The target is a DUF3301 domain-containing protein from Gammaproteobacteria.

Target sequence: MSDLLWLATLGTGLWYWWDTVRTQEIAREAGKRACRQAEVQFLDDSVERKRQWFRRNSLGRIQLCRLYFFEFTSDGSQRYQGRVVMFGQSAREVELDAYRIPDEEP

Starting nanobody binder, numbered sequentially along the chain: QVQLVESGGGLVQAGGSLRLSCAASGYIDDTYNYGWFRQAPGKEREGVAAMASDGILTLYADSVKGRFTISRDKGKNTVYLQMDSLKPEDTATYYCAAMKRIAFYGKPDQWGQGTQVTVSS

All structures here are modeled, so every effect on binding is a prediction rather than a measurement.

The first candidate is Asp54→Gly + Ile56→Gln, in CDR2 of the starting binder, our template. Asp54 hydrogen-bonds to Gln37 on a target helix. Ile56 rests against Glu93 and Val94 on a target strand and makes a backbone hydrogen bond with Val94. In this mutant, predicted target binding is diminished, and the template stays. The model cannot place the variant reliably, so its contacts are unknown. Glycine gives up a side-chain hydrogen bond and glutamine makes a hydrophobic contact polar, and either could be responsible.

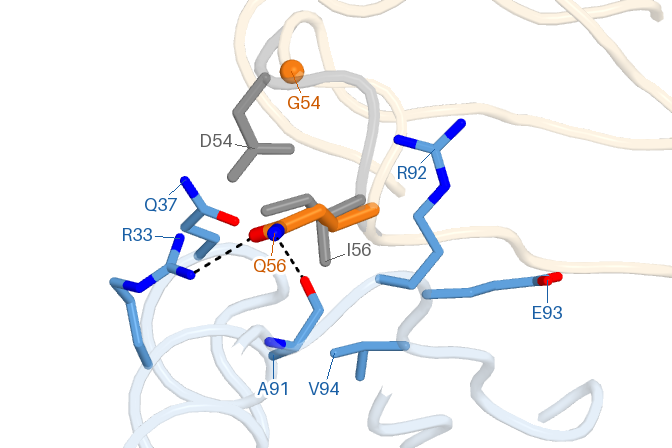
Asp54→Gly + Ile56→Gln near target Gln37, Glu93 and Val94, with old side chains in gray, new ones in orange and target residues in blue. Here and below, any dashes link polar atoms that lie close in one sampled model; a bond that most other predictions lack is treated as absent in the text.

Next comes Ile56→Val alone, at the same contact with target Glu93 and Val94. When it is modeled, the complex is destabilized, and the mutation is dropped. No dependable binding geometry emerges. Valine keeps the β-branching of isoleucine but is one carbon shorter, which suggests that reach matters here.

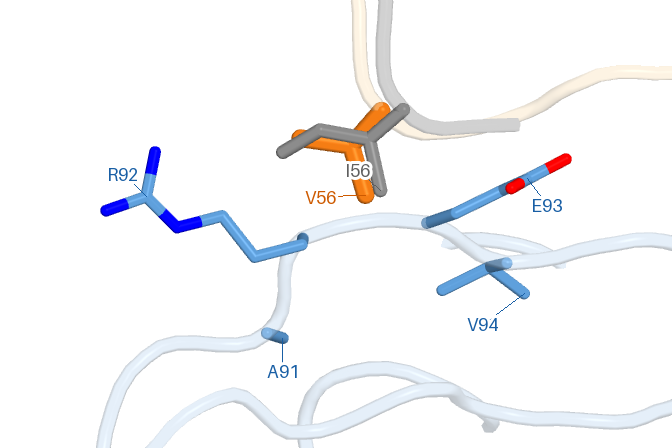
Ile56→Val beside target Glu93 and Val94.

Leu59→Gly + Tyr105→Phe changes two loops. In CDR2, Leu59 touches target Leu96 and Tyr99, while in CDR3, Tyr105 lies along target Tyr99, Arg100 and Ile101. The variant is expected to lose affinity and is set aside. Its position on the target is uncertain. Removing the whole leucine side chain is more drastic than removing a hydroxyl, but this pair cannot separate the two effects.

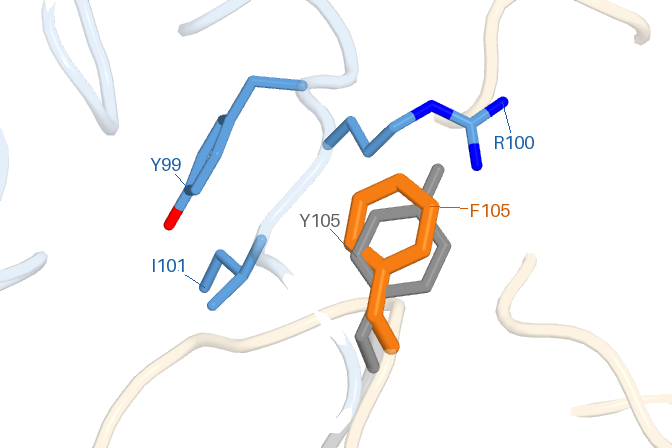
Tyr105→Phe near target Tyr99, Arg100 and Ile101, with the variant overlaid on the template's pose.

Consider Gly55→Arg + Leu57→Ile, both in CDR2. Gly55 has no lasting target contact, whereas Leu57 reaches both the target helix, at Ala34 and Gln37, and the strand, at Val94 and Leu96. The pair is predicted to impair binding, so the template is unchanged. The modeled complex is unreliable. Arginine may restrict a turn that glycine accommodates, or isoleucine may branch too near the backbone to fit as leucine does.

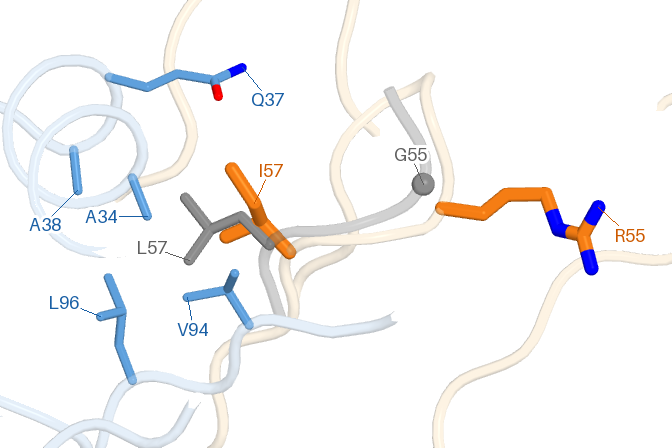
Gly55→Arg + Leu57→Ile near target Ala34, Gln37, Val94 and Leu96.

Leu57→Glu changes just the residue lying between the target's helix and strand. All told, the variant is predicted to bind more weakly, and it is not kept. It has no well-defined pose. A likely reason is that a carboxylate beside target Ala34, Val94 and Leu96 would shed water without gaining a charged partner.

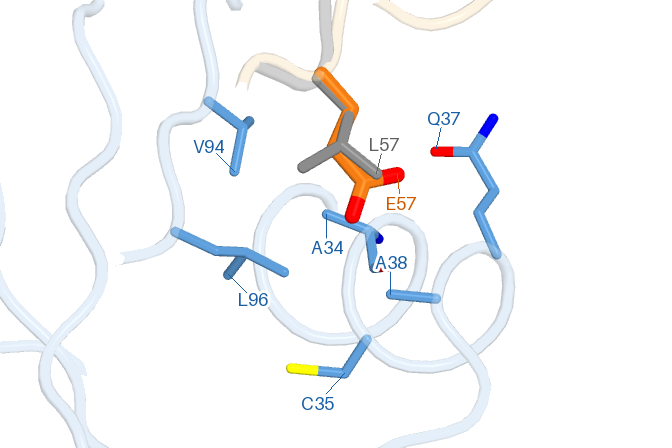
Leu57→Glu among target Ala34, Gln37, Val94 and Leu96, superimposed on the template's pose.

Ile56→Arg + Arg101→Lys involves both sides of the site. Ile56 contacts the target strand, and CDR3's Arg101 leans on target Glu39 and forms a salt bridge with it. Modeled binding is diminished for this mutant, and we keep the template. The new contacts cannot be read with confidence. Arginine puts charge in place of a hydrophobic contact, while lysine retains the charge at 101 but has less reach and fewer hydrogen-bond donors.

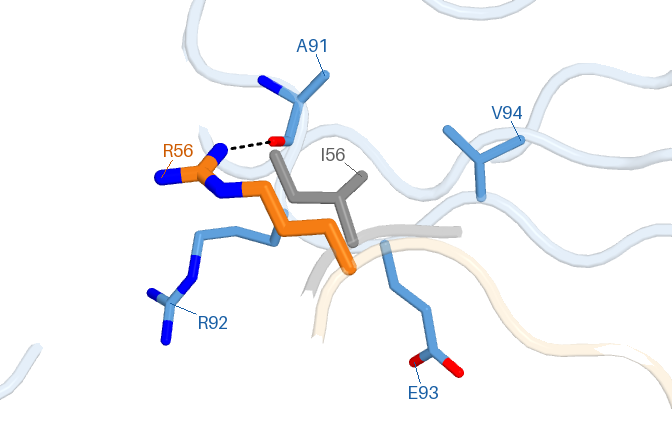
Ile56→Arg next to target Arg92, Glu93 and Val94.

Leu57→Phe puts an aromatic ring where leucine meets target Ala34, Gln37, Val94 and Leu96. When this is modeled, the complex is less stable, and Leu57 stays. The binder finds no convincing placement. Since phenylalanine is also hydrophobic, the site seems to select for size and shape as well.

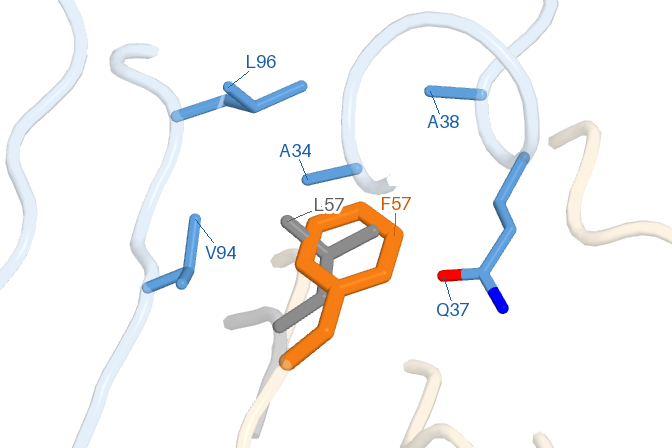
Leu57→Phe beside target Ala34, Gln37, Val94 and Leu96.

Ile56→Val + Arg101→Lys combines two conservative mutations, at the contacts with the target strand and with target Glu39. The variant is predicted to lose affinity and is discarded. Its pose is again in doubt. Valine at 56 was unfavorable by itself, so we learn little about lysine at 101.

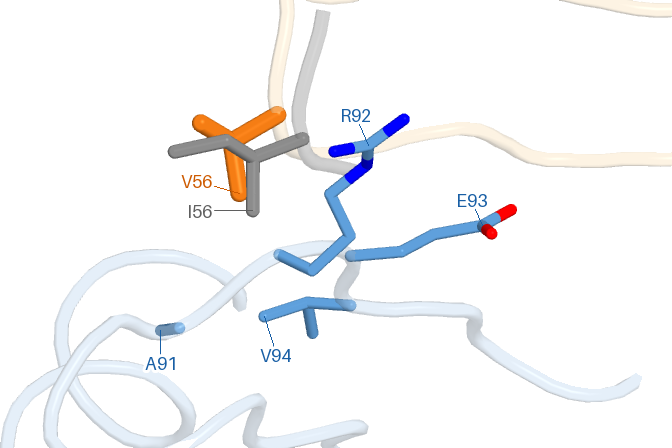
Ile56→Val near target Glu93 and Val94.

Phe104→Tyr adds a hydroxyl to a CDR3 ring that sits against Ala98 in a target loop. It is predicted to improve binding, and the variant becomes the template. The binder shifts, leaving Tyr104 only grazing target Glu39, while binder Ala103 gains contact with target Ala38 and Glu39. Some packing is lost: binder Leu57 with target Val94, Leu59 with target Tyr99, and Arg101 with target Glu39. The benefit may come from the repositioning, since no new bond to the hydroxyl explains it.

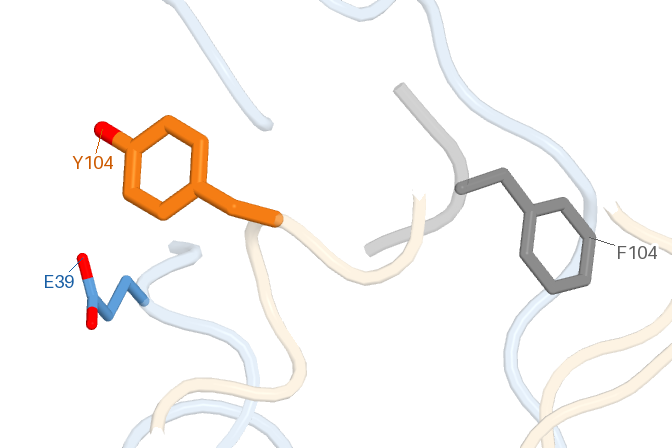
Phe104→Tyr near target Glu39, with the previous binder overlaid on the new pose.

Leu57→Glu is now tried on this template, where the leucine touches target Ala34, Gln37 and Leu96. Overall, the variant is predicted to bind far more weakly and is rejected. No credible pose is found. The same direction of effect in two backgrounds supports the inference that this patch tolerates an acid poorly.

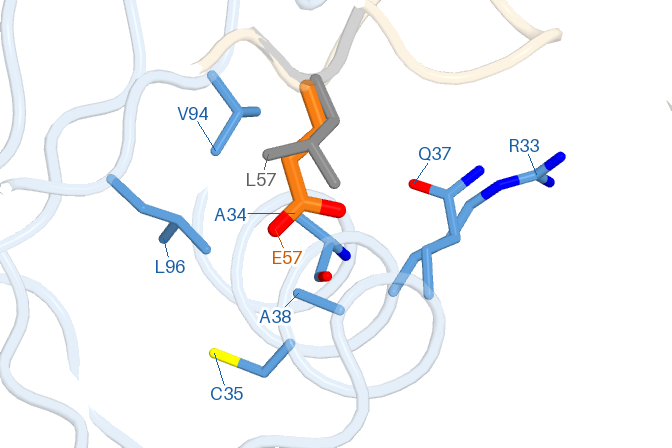
Leu57→Glu near target Ala34, Gln37 and Leu96, laid onto the template's pose.

Ile102→Phe + Tyr105→Phe alters CDR3 twice. In the current template, Ile102 contacts target Gln37, and Tyr105 only brushes target Ile101. Predicted binding is enhanced in this mutant, and both mutations are carried forward. Phe102 lies against target Ala38, while Phe105 has no persistent contact. Binder Leu57 regains target Val94, and Leu59 and Tyr104 both meet target Tyr99, although Ala103 loses its contacts. The larger ring at 102 may seat the loop better, but either mutation could contribute.

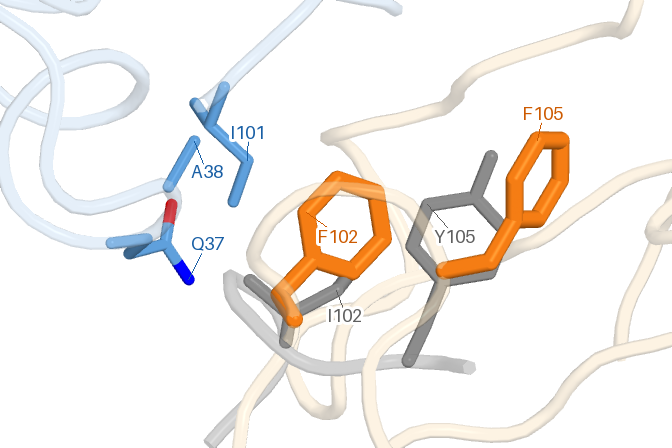
Ile102→Phe + Tyr105→Phe with target Gln37, Ala38 and Ile101.

In Ile56→Arg + Tyr104→Ala, the isoleucine again starts against the target strand. Tyr104 now touches target Tyr99 and Ile101 and has a backbone hydrogen bond to Tyr99. Modeling the pair destabilizes the complex, so the template stands. Ala104 retains those contacts, and binder Arg101 gains a salt bridge to target Glu104. Arg56 keeps the backbone bond to target Val94 but loses the packing and comes close to target Arg33. Repulsion between these positive charges is plausible, though losing the ring at 104 may also matter.

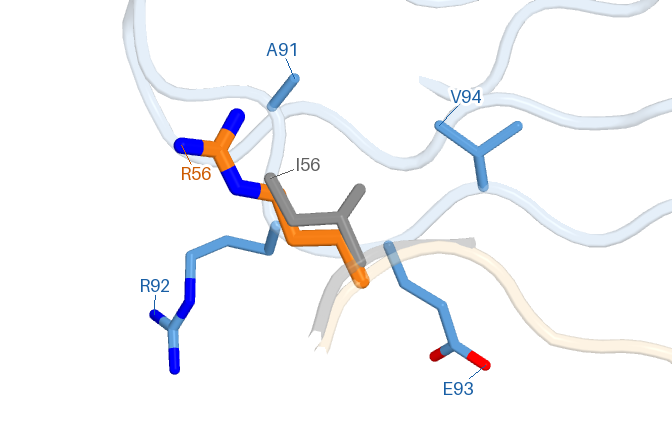
Ile56→Arg alongside target Arg92, Glu93 and Val94.

Leu59→Asn + Phe102→Tyr adds polarity where the binder touches target Tyr99 and Ala38, respectively. The variant is expected to lose a great deal of affinity and is not adopted. Asn59 hydrogen-bonds to the backbone of target Leu96 but no longer packs on Tyr99. Tyr102 still meets target Ala38, and binder Leu57 loses target Gln37. The new bond may be poor compensation for hydrophobic contact, although the hydroxyl at 102 could carry its own cost.

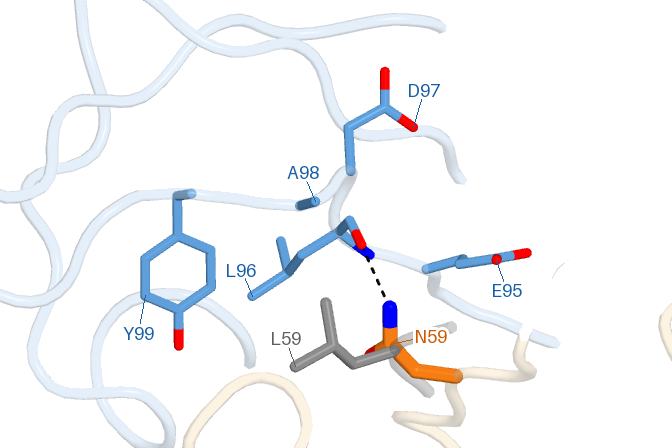
Leu59→Asn near target Leu96, Asp97, Ala98 and Tyr99.

Arg101→Tyr + Tyr104→Glu replaces the binder's partner for target Glu39 and the ring beside target Tyr99 and Ile101. This is expected to impair binding severely, and neither mutation is retained. The model gives no trustworthy arrangement. Tyrosine cannot form the salt bridge, and glutamate brings charge to a largely nonpolar contact, so both are reasonable suspects.

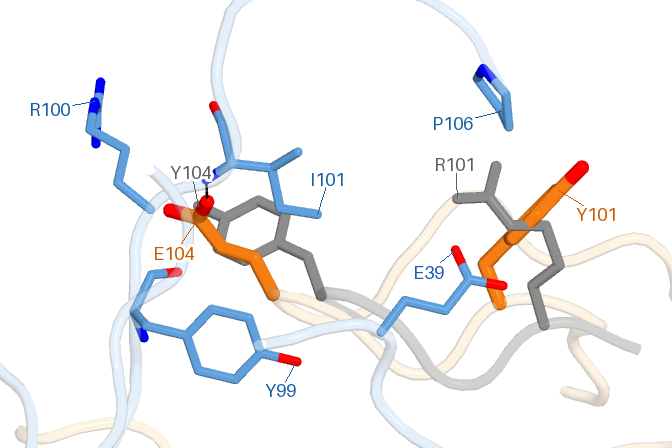
Arg101→Tyr + Tyr104→Glu near target Glu39, Tyr99 and Ile101.

Ala52→Gly removes a methyl group from a CDR2 residue that only skims target Gln37. On balance, the variant is predicted to bind more strongly, and it becomes the template. Gly52 has just as little contact, and the changes appear elsewhere. Binder Thr58 now packs against target Glu93 and Leu59 against target Ala98, while Leu57 loses target Val94. Extra room or backbone freedom may let CDR2 settle better along the strand.

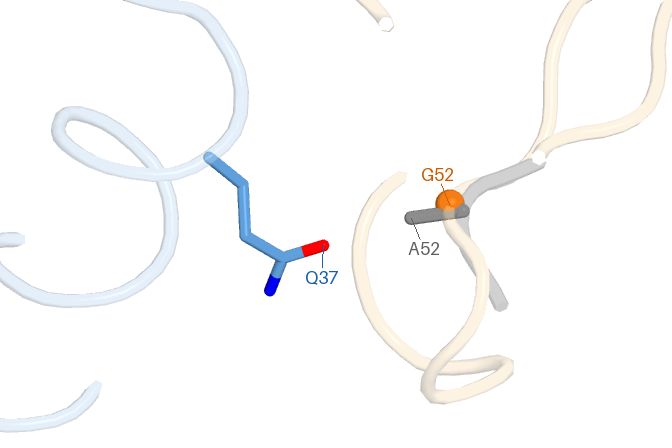
Ala52→Gly beside target Gln37.

Now take Thr58→Lys + Met99→Gly. In CDR2, Thr58 touches and hydrogen-bonds to target Glu93, and its backbone pairs with target Val94 and Leu96. Met99, in CDR3, has no consistent target contact. The mutant shows enhanced binding in the model, and both mutations enter the template. Lys58 preserves the packing and backbone bonds and forms a salt bridge with target Glu93. Binder Leu59 adds contact with target Asp97, and Phe105 with target Ile101. Charge pairing is an attractive explanation, but Gly99, though still away from the target, could help by reshaping CDR3.

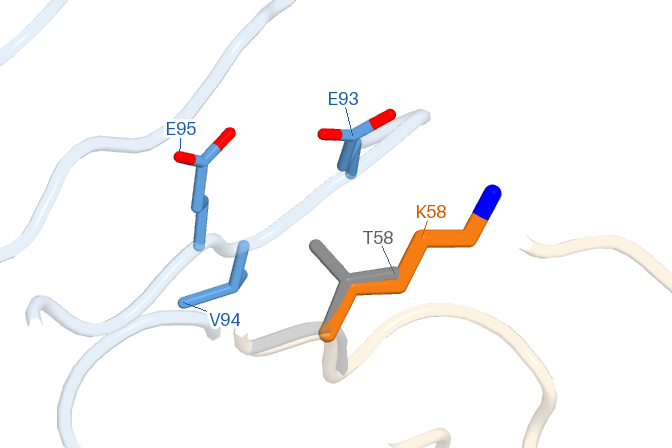
Thr58→Lys with target Glu93, Val94 and Glu95.

Ile56→Met + Leu57→Glu changes adjacent CDR2 residues. Ile56 lies on target Glu93 and Val94, and Leu57 now contacts target Ala34, Gln37, Ala38 and Leu96. When the pair is modeled, the complex is greatly destabilized, and the template is retained. The pose is unresolved. Glutamate at 57 was unfavorable alone and could account for the result, leaving methionine's effect unknown.

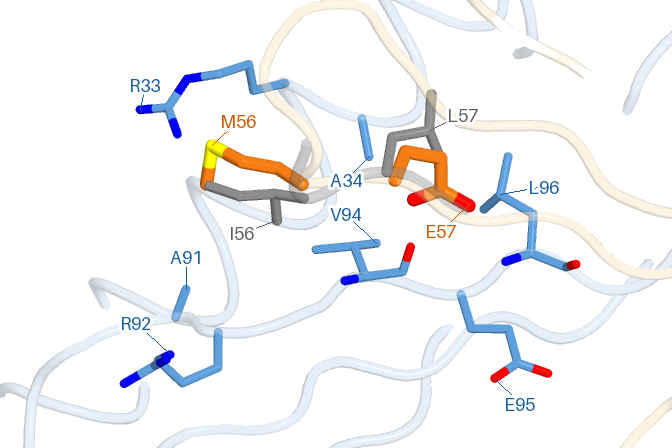
Ile56→Met + Leu57→Glu near target Ala34, Val94 and Leu96, overlaid on the template's pose.

Phe102→Ile restores the starting residue where the ring meets target Ala38. The variant is predicted to lose affinity, so Phe102 remains. Isoleucine still reaches target Ala38, but binder Leu59 loses target Asp97 and Ala98. This single mutation shows that phenylalanine is preferred in this template, perhaps because its bulk helps hold the neighboring CDR2 in position.

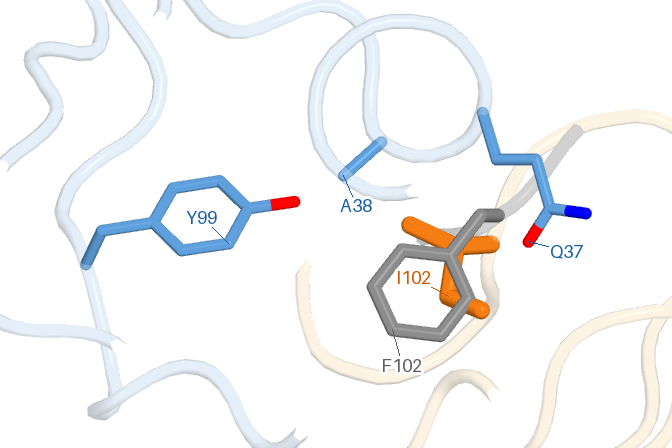
Phe102→Ile near target Gln37, Ala38 and Tyr99.

Gly52→Leu + Ala103→Asn enlarges two small binder residues. Gly52 lies at the fringe of target Gln37, and Ala103 has no stable target contact. The pair is predicted to weaken binding sharply and is left out. The variant cannot be positioned with confidence. Crowding at 52 would fit the earlier preference for glycine over alanine, but asparagine may also disturb CDR3.

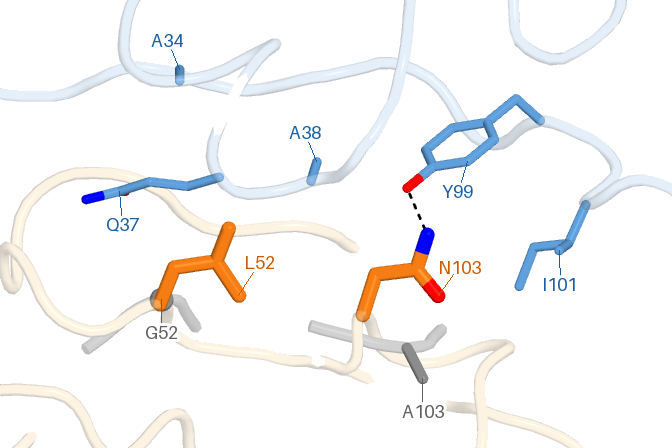
Gly52→Leu + Ala103→Asn near target Ala34, Gln37, Ala38 and Tyr99.

The best design overall carries Ala52→Gly + Thr58→Lys + Met99→Gly + Ile102→Phe + Phe104→Tyr + Tyr105→Phe. It is predicted to bind far better than the starting nanobody, and its interface is modeled with confidence.

Final sequence: QVQLVESGGGLVQAGGSLRLSCAASGYIDDTYNYGWFRQAPGKEREGVAAMGSDGILKLYADSVKGRFTISRDKGKNTVYLQMDSLKPEDTATYYCAAGKRFAYFGKPDQWGQGTQVTVSS

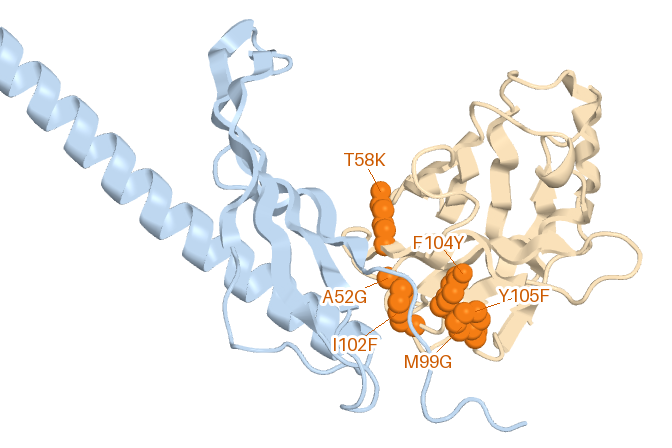
The final complex, with the target in pale blue, the binder in pale orange and side chains that differ from the start as orange spheres.

For this target, the predictions favor a CDR2 that runs along the strand, with backbone hydrogen bonds from binder positions 56 and 58 to target Val94 and Leu96. Hydrophobic side chains of particular shapes support that pairing: isoleucine at 56 against target Glu93 and Val94, leucine at 57 between the target helix and Leu96, and leucine at 59 across target Leu96 to Tyr99. Glycine is preferred at 52, apparently for indirect reasons.

Around this core, the favored design matches target acids with positive side chains: Lys58 with Glu93, framework Lys65 with Asp97, and Arg101 with Glu39. Binder Asp54 and the backbone of Ser53 hydrogen-bond to target Gln37, and framework Tyr60 rests on target Glu95. CDR3 supplies aromatic rings, with Phe102 on target Ala38, Tyr104 on target Ala98, and Phe105 on target Tyr99 and Ile101. Of these, only the choices at 102 and 104 are supported by single mutations.

The predictions argue most directly against glutamate or phenylalanine at binder position 57, valine at 56 and isoleucine at 102. With less certainty, because the mutations come in pairs, they also discourage arginine at 56 near target Arg33, a polar residue or glycine at 59, bulk at 52, and loss of the positive charge at 101.